Interviewer: What surface does this nanobody cover on its target, the ATP-dependent Clp protease adaptor ClpS from Chloroflexota?

Designer: A largely helical face, where leucines and a methionine lie among polar side chains. The structures and binding effects may be plausible, but all are computed, not measured.

Interviewer: The target sequence is: MTMEGGTSQRTTPAEVHETSSGRSDRWAVVLLDDEHHSMNYVIWALLKTIPEMSTADASLVMLEAHNTGKGVVTLCGRDLAMSYRNALRVLQLGCEVETGW

The starting nanobody, numbered sequentially rather than by an antibody scheme, is: EVQLVESGGGLVQTGGSLRLSCTASGSISGFLYMGWYRQVPGTQYELVAGILPDGGKLYEDSVKGRFTISRDNAKNTLYLQMNSLKPEDTGMYYCAGYTKREGRFSWGQGTQVTVSS

The predicted pose of the binder on its target:
Amino acid sequence: MTMEGGTSQRTTPAEVHETSSGRSDRWAVVLLDDEHHSMNYVIWALLKTIPEMSTADASLVMLEAHNTGKGVVTLCGRDLAMSYRNALRVLQLGCEVETGW
Amino acid sequence: EVQLVESGGGLVQTGGSLRLSCTASGSISGFLYMGWYRQVPGTQYELVAGILPDGGKLYEDSVKGRFTISRDNAKNTLYLQMNSLKPEDTGMYYCAGYTKREGRFSWGQGTQVTVSS
């Protein structure tokens, strides 16, 4: 329970517990597939950047990005999403923000 | 819930080999992602190797060419063949798998690998 929590788990744990439909400030931070960095570099970067993300959560995001082309890191307000995207880009990861989630 | 049990760890000298096994209590064919992680206490978990839904395999750079991940769906078992072992491979090794049905990773209890110089 403590390590991965006992709640319904998704790829973006910070947003899963507080997401409500119809909120106009829901922005997705989206990780793109990356052939230039190791798996554990990507996992490390996510853990360093996104609060309270577990290794399992970061692994899922990275694996989804590799498998499908993109993985949803988290859902949050616009300014925070931009901040996360910028931080991940400083760490040399391909990352975008998307609205309409 | 699906339970994962690792075995095959032990003490081995540098240059030696071990084969880890991870047996599932149910079918592993339903796992979207499966893999092996390792941890030295006090450090971050490291993804060692993974299998994608299409059968593609991913390896951490430091183990590429030395480790081989494989799965046998008939035996509900995931394997990690570890050759040319080095002291830096020492750690607790965990089998993990993700299914959409459960929406989370299932983890084993771990098996210790210790590589002496």

Each trial changes the binder and is compared with the incumbent, the best design so far. Do p.Tyr33Phe and p.Tyr98Phe together improve binding?

Designer: No, predicted binding is worse. In CDR1, Tyr33 lies against target Leu60, Leu63, Glu64 and Asn67, hydrogen bonding to Glu64 and Asn67. Phenylalanine lacks the hydroxyl and keeps only Leu63. In CDR3, Phe98 still meets target Leu60. That points toward position 33, though this pair cannot separate the effects.

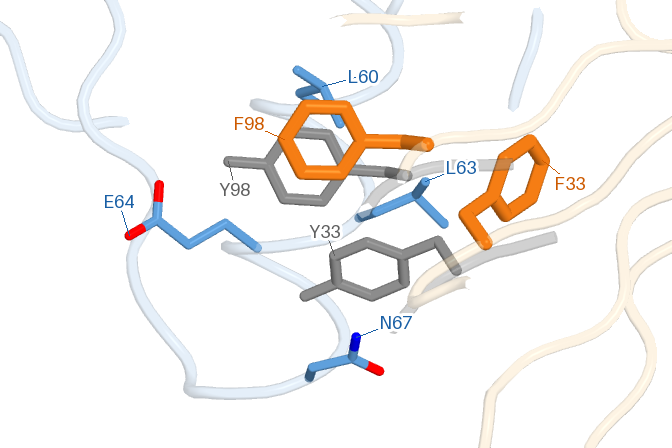
Substitutions p.Tyr33Phe and p.Tyr98Phe beside target Leu60, Leu63, Glu64 and Asn67, with old side chains gray, new ones orange and target residues blue. Only one of the repeated predictions is pictured each time, with dashes for its possible hydrogen bonds; the description keeps to bonds found in a majority of the models.

Interviewer: Verdict on p.Thr99Asn with p.Arg104Lys?

Designer: Beneficial, by prediction, and both carry forward. Neither CDR3 position holds a steady target contact before or after, so the contacts don't explain the gain.

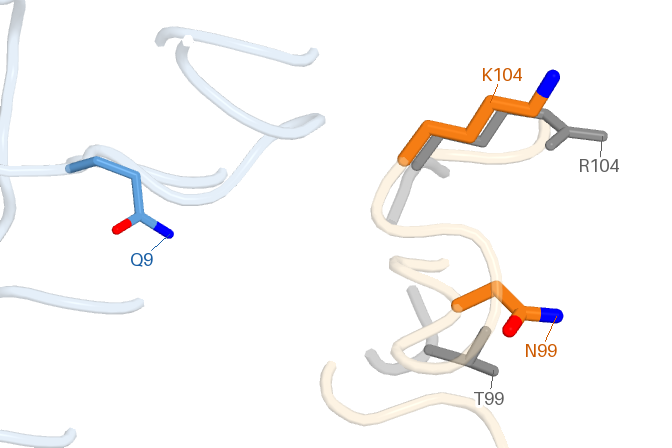
Substitutions p.Thr99Asn and p.Arg104Lys, with target Gln9.

Interviewer: Which way does affinity move with p.Gly30Ser and p.Tyr33Phe?

Designer: Far downward in the model. Position 30 in CDR1 has no steady contact either way. Phe33 loses the tyrosine's hydrogen bonds and rests on target Met39 and Leu63. The binder shifts, and its Tyr37, Gln44 and Pro53 come away from target Ser59, Leu47 and Asn67, respectively.

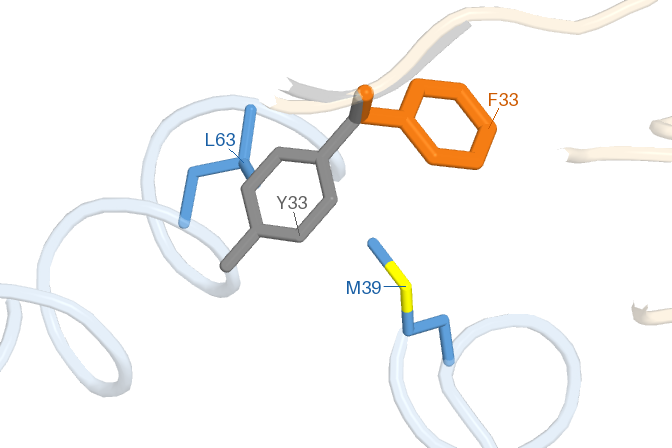
Substitution p.Tyr33Phe, with target Met39 and Leu63.

Interviewer: What would you expect from p.Gly56Lys?

Designer: Stronger binding, probably, and it joins the incumbent. Like the glycine, this CDR2 lysine makes no lasting target contact, but nearby binder Leu52 gains contact with target His66. Replacing a flexible glycine may steady the loop.

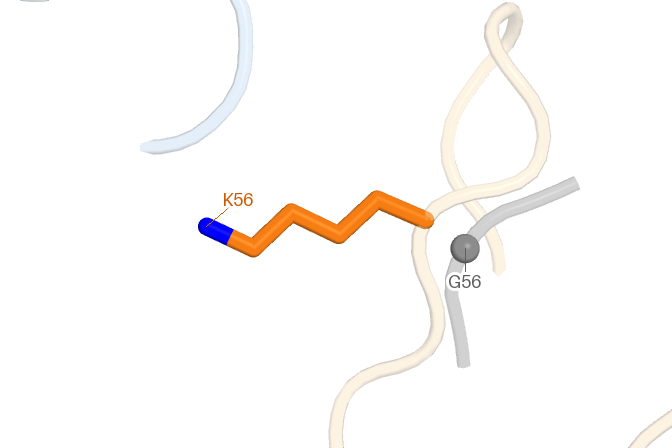
Substitution p.Gly56Lys, with no target residue close enough to draw.

Interviewer: Does the binder do better with p.Tyr59Val and p.Tyr98Ile?

Designer: No, it is predicted to bind far worse. Binder residue 59 only grazes target Met39 in either form, and Ile98 still reaches target Leu60, but binder Leu52 loses target His66. Both substitutions trade a ring for a smaller, branched side chain, and either could be responsible.

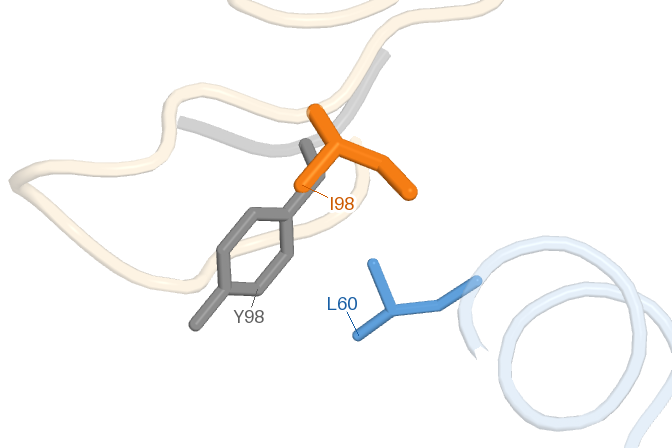
Substitution p.Tyr98Ile, with target Leu60.

Interviewer: Your verdict on p.Leu52Phe plus p.Phe105Trp?

Designer: Detrimental, as modelled. Phe52 keeps the leucine's contacts with target Leu63, His66 and Asn67. In CDR3, Phe105 rests on target Ala56, while tryptophan also hydrogen bonds to that residue's backbone and reaches Leu60 and Leu63. However, binder Pro53 loses target Asn67. The added bulk may disturb the neighboring fit.

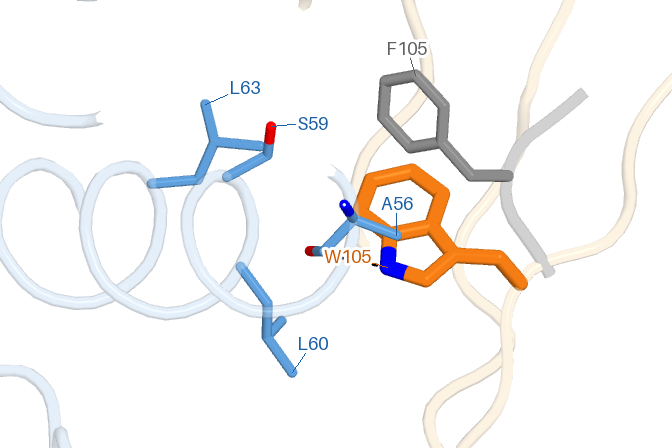
Substitution p.Phe105Trp, with target Ala56, Ser59, Leu60 and Leu63.

Interviewer: Where does affinity go with p.Leu52Phe and p.Leu58Arg?

Designer: Sharply down, by prediction. The variant has no reliable placement on the target, so its contacts are unknown. In the incumbent, CDR2's Leu58 nestles against target Met39 and His66. A long, charged arginine may suit that spot poorly, though position 52 changes too.

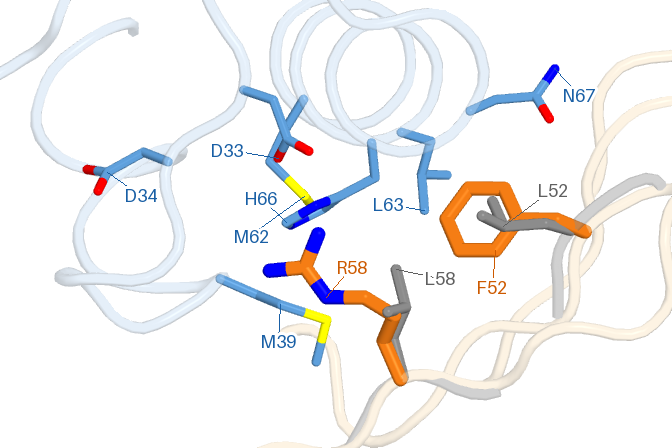
Substitutions p.Leu52Phe and p.Leu58Arg laid onto the incumbent's pose, with target Met39, Leu63, His66 and Asn67 among the residues drawn.

Interviewer: What should we expect with p.Leu58Trp and p.Tyr98Trp?

Designer: Expect much weaker binding, with no trustworthy pose. Tryptophan is the largest side chain, and it may not fit where binder Leu58 meets target Met39 and His66, or where binder Tyr98 meets target Leu60.

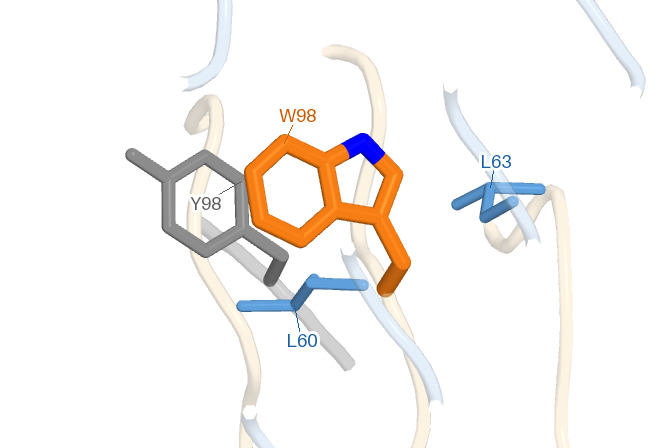
Substitution p.Tyr98Trp, with target Leu60 and Leu63.

Interviewer: Do p.Leu52Phe and p.Pro53Thr help?

Designer: No, computed binding falls steeply. Phe52 keeps target Leu63 and Asn67 but loses His66, and Thr53 gives up the proline's contact with Asn67. Binder Phe105 gains target Leu60, while binder Tyr33 loses both Leu60 and its hydrogen bond to target Glu64. Proline's rigid ring may shape CDR2 in a way that supports CDR1.

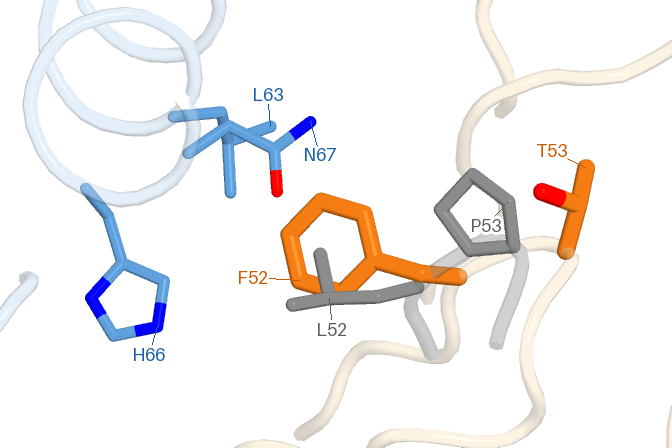
Substitutions p.Leu52Phe and p.Pro53Thr, with target Leu63, His66 and Asn67.

Interviewer: Verdict on p.Tyr33Arg with p.Tyr59Phe?

Designer: Strongly detrimental in the prediction, with no dependable pose. Arginine might seem a partner for target Glu64, but it lacks the ring that Tyr33 lays against the target's leucines. Binder Tyr59 only brushes target Met39, so I suspect position 33 more.

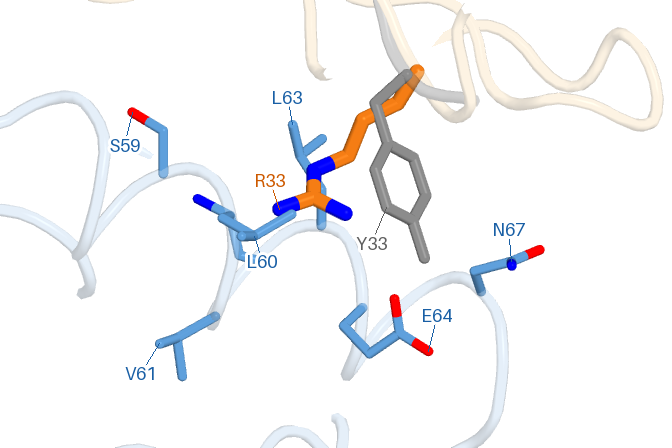
Substitution p.Tyr33Arg laid onto the incumbent's pose, with target Leu60, Leu63, Glu64 and Asn67 among the residues drawn.

Interviewer: Which direction does affinity take with p.Leu52Phe and p.Pro53Tyr?

Designer: Well downward, in the model, and the pose shifts. Tyr53 finds no steady partner, Phe52 loses target His66, and binder Tyr33 again leaves target Leu60 and Glu64 as binder Phe105 picks up Leu60. Two quite different replacements do similar damage, which suggests the proline matters, but both come with Phe52.

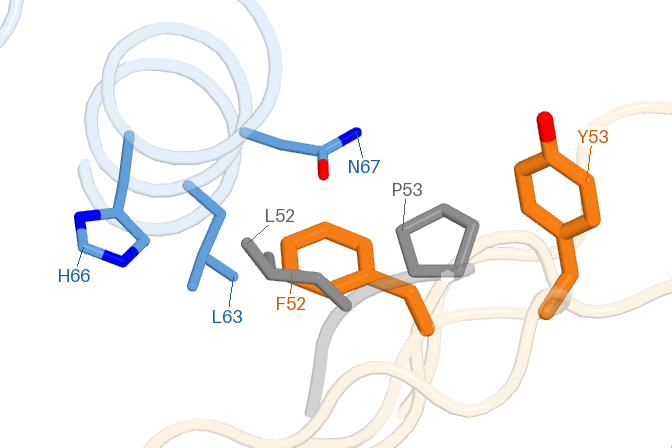
Substitutions p.Leu52Phe and p.Pro53Tyr, with target Leu63, His66 and Asn67.

Interviewer: What would you expect from p.Tyr33Phe alone?

Designer: Much weaker binding, likely. Phe33 retains only target Leu63, and the binder shifts. Its Tyr37, Leu52 and Pro53 lose target Ser59, His66 and Asn67, respectively. A new hydrogen bond from binder Lys56 to His66 and contact between binder Phe105 and target Leu60 don't compensate. This trial isolates the hydroxyl, whose bonds to target Glu64 and Asn67 appear to hold the binder in register.

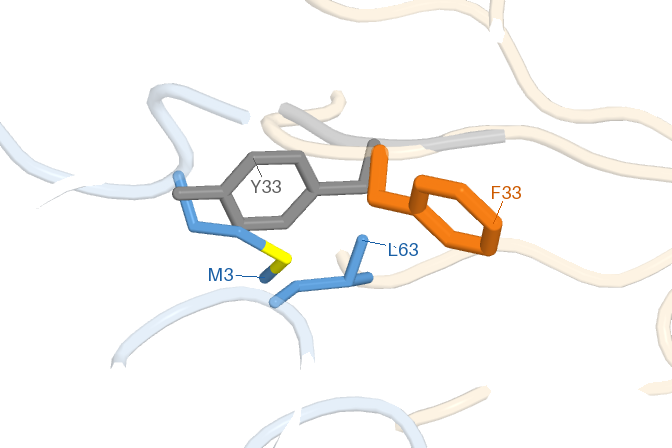
Substitution p.Tyr33Phe, with target Met3 and Leu63.

Interviewer: Is binding better with p.Leu58Ser and p.Tyr59Phe?

Designer: No, it is predicted to be far worse, and the placement is uncertain. Small, polar serine probably cannot cover target Met39 and His66 as leucine does, although the hydroxyl lost at binder position 59 could contribute.

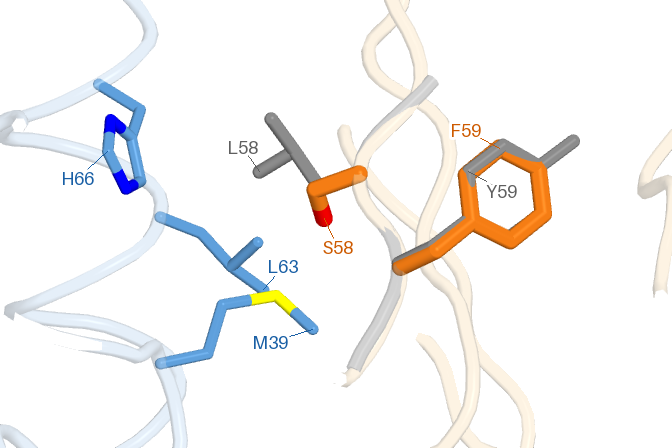
Substitutions p.Leu58Ser and p.Tyr59Phe laid onto the incumbent's pose, with target Met39, Leu63 and His66.

Interviewer: And the verdict on p.Tyr33Glu with p.Leu58Thr?

Designer: Very detrimental, as computed, again without a credible pose. Glutamate would put a negative charge near target Glu64 in place of the tyrosine's ring and hydroxyl, and threonine offers target Met39 less nonpolar surface than leucine. Either could explain the loss.

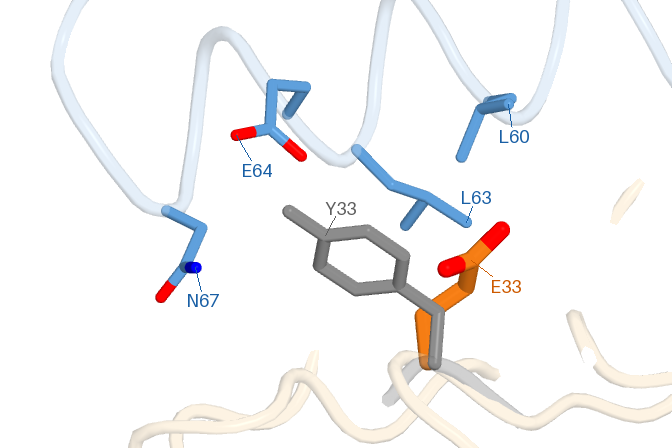
Substitution p.Tyr33Glu laid onto the incumbent's pose, with target Leu60, Leu63, Glu64 and Asn67.

Interviewer: How does affinity move with p.Asp54Ser and p.Lys57Leu?

Designer: Upward, by prediction, so both enter the incumbent. Neither original CDR2 residue has a steady target contact. Ser54 just skims target Asn67, Leu57 gains no partner, and binder Tyr37 loses target Thr55. Removing two charges may help the loop settle, but the contacts give no clear reason.

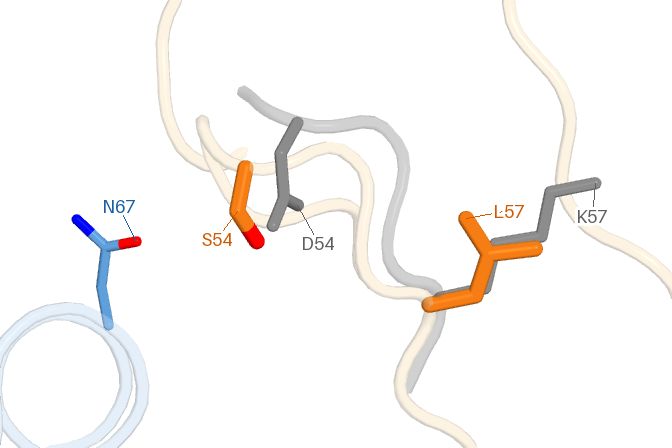
Substitutions p.Asp54Ser and p.Lys57Leu, with target Asn67.

Interviewer: What do you expect of p.Tyr98Ile by itself?

Designer: Far weaker binding, probably. In this incumbent, Tyr98 touches target Thr12 and Leu60 and hydrogen bonds to Glu15. Isoleucine keeps only Leu60, and binder Glu60 loses its hydrogen bond to target Asn40. The position seems to need tyrosine's reach and polar tip as well as nonpolar contact.

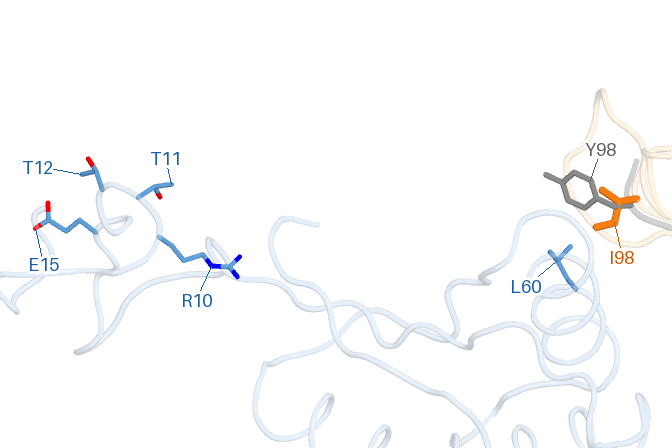
Substitution p.Tyr98Ile, with target Arg10, Thr11, Thr12, Glu15 and Leu60.

Interviewer: Do p.Leu52Val and p.Phe105Tyr strengthen binding?

Designer: No, modelled binding is much worse. The shorter Val52 loses target His66. Tyr105 keeps target Ala56 but loses the phenylalanine's packing and backbone hydrogen bond with target Ser8. Binder Gln44 and Trp107 also lose target Trp44 and Thr55, respectively. Binder Tyr37 and Tyr45 gain Thr55, and binder Ser54 makes a backbone hydrogen bond with target Asn67, apparently to little avail.

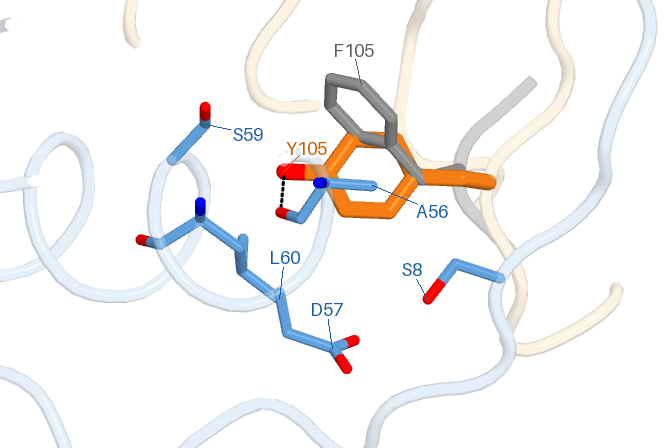
Substitution p.Phe105Tyr, with target Ser8, Ala56, Asp57, Ser59 and Leu60.

Interviewer: Which design comes out best overall?

Designer: The one carrying p.Asp54Ser, p.Gly56Lys, p.Lys57Leu, p.Thr99Asn and p.Arg104Lys. It is predicted to bind far better than the start, with a confidently modelled interface.

Its sequence is: EVQLVESGGGLVQTGGSLRLSCTASGSISGFLYMGWYRQVPGTQYELVAGILPSGKLLYEDSVKGRFTISRDNAKNTLYLQMNSLKPEDTGMYYCAGYNKREGKFSWGQGTQVTVSS

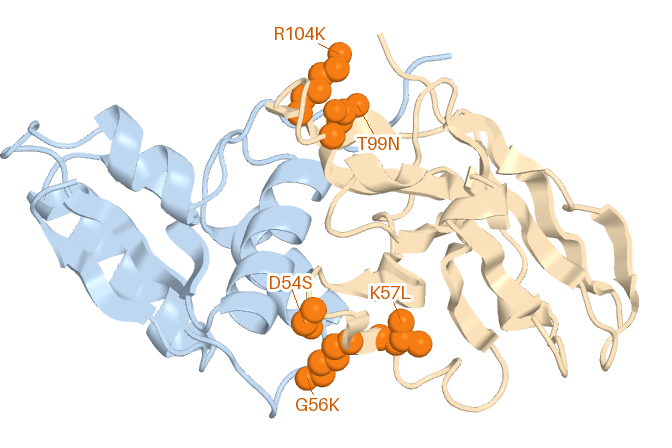
The final complex, with the target pale blue, the binder pale orange and side chains that differ from the start as orange spheres.

Interviewer: What does this target want from a binder?

Designer: The predictions favor tyrosines at binder positions 33 and 98, each combining a ring against target leucine with polar bonding: Tyr33 to target Glu64 and Asn67, and Tyr98 to target Glu15. They also favor medium-sized nonpolar leucines at binder positions 52 and 58 around target His66, proline at 53, and phenylalanine at 105, although those positions are only tested in pairs.

The untested framework contributes too. Binder Leu47 covers target Met39 and Ile43, while binder Tyr37 and Glu60 hydrogen bond to target Ser59 and Asn40. In the final model, binder Tyr45, Lys104, Phe105 and Trp107 also engage the target's N-terminal loop.

The predictions argue against removing the Tyr33 hydroxyl or the Tyr98 ring and, more tentatively, against enlarging, shrinking or charging the central contacts. The predicted gains all come from CDR2 and CDR3 positions that start without a steady target contact.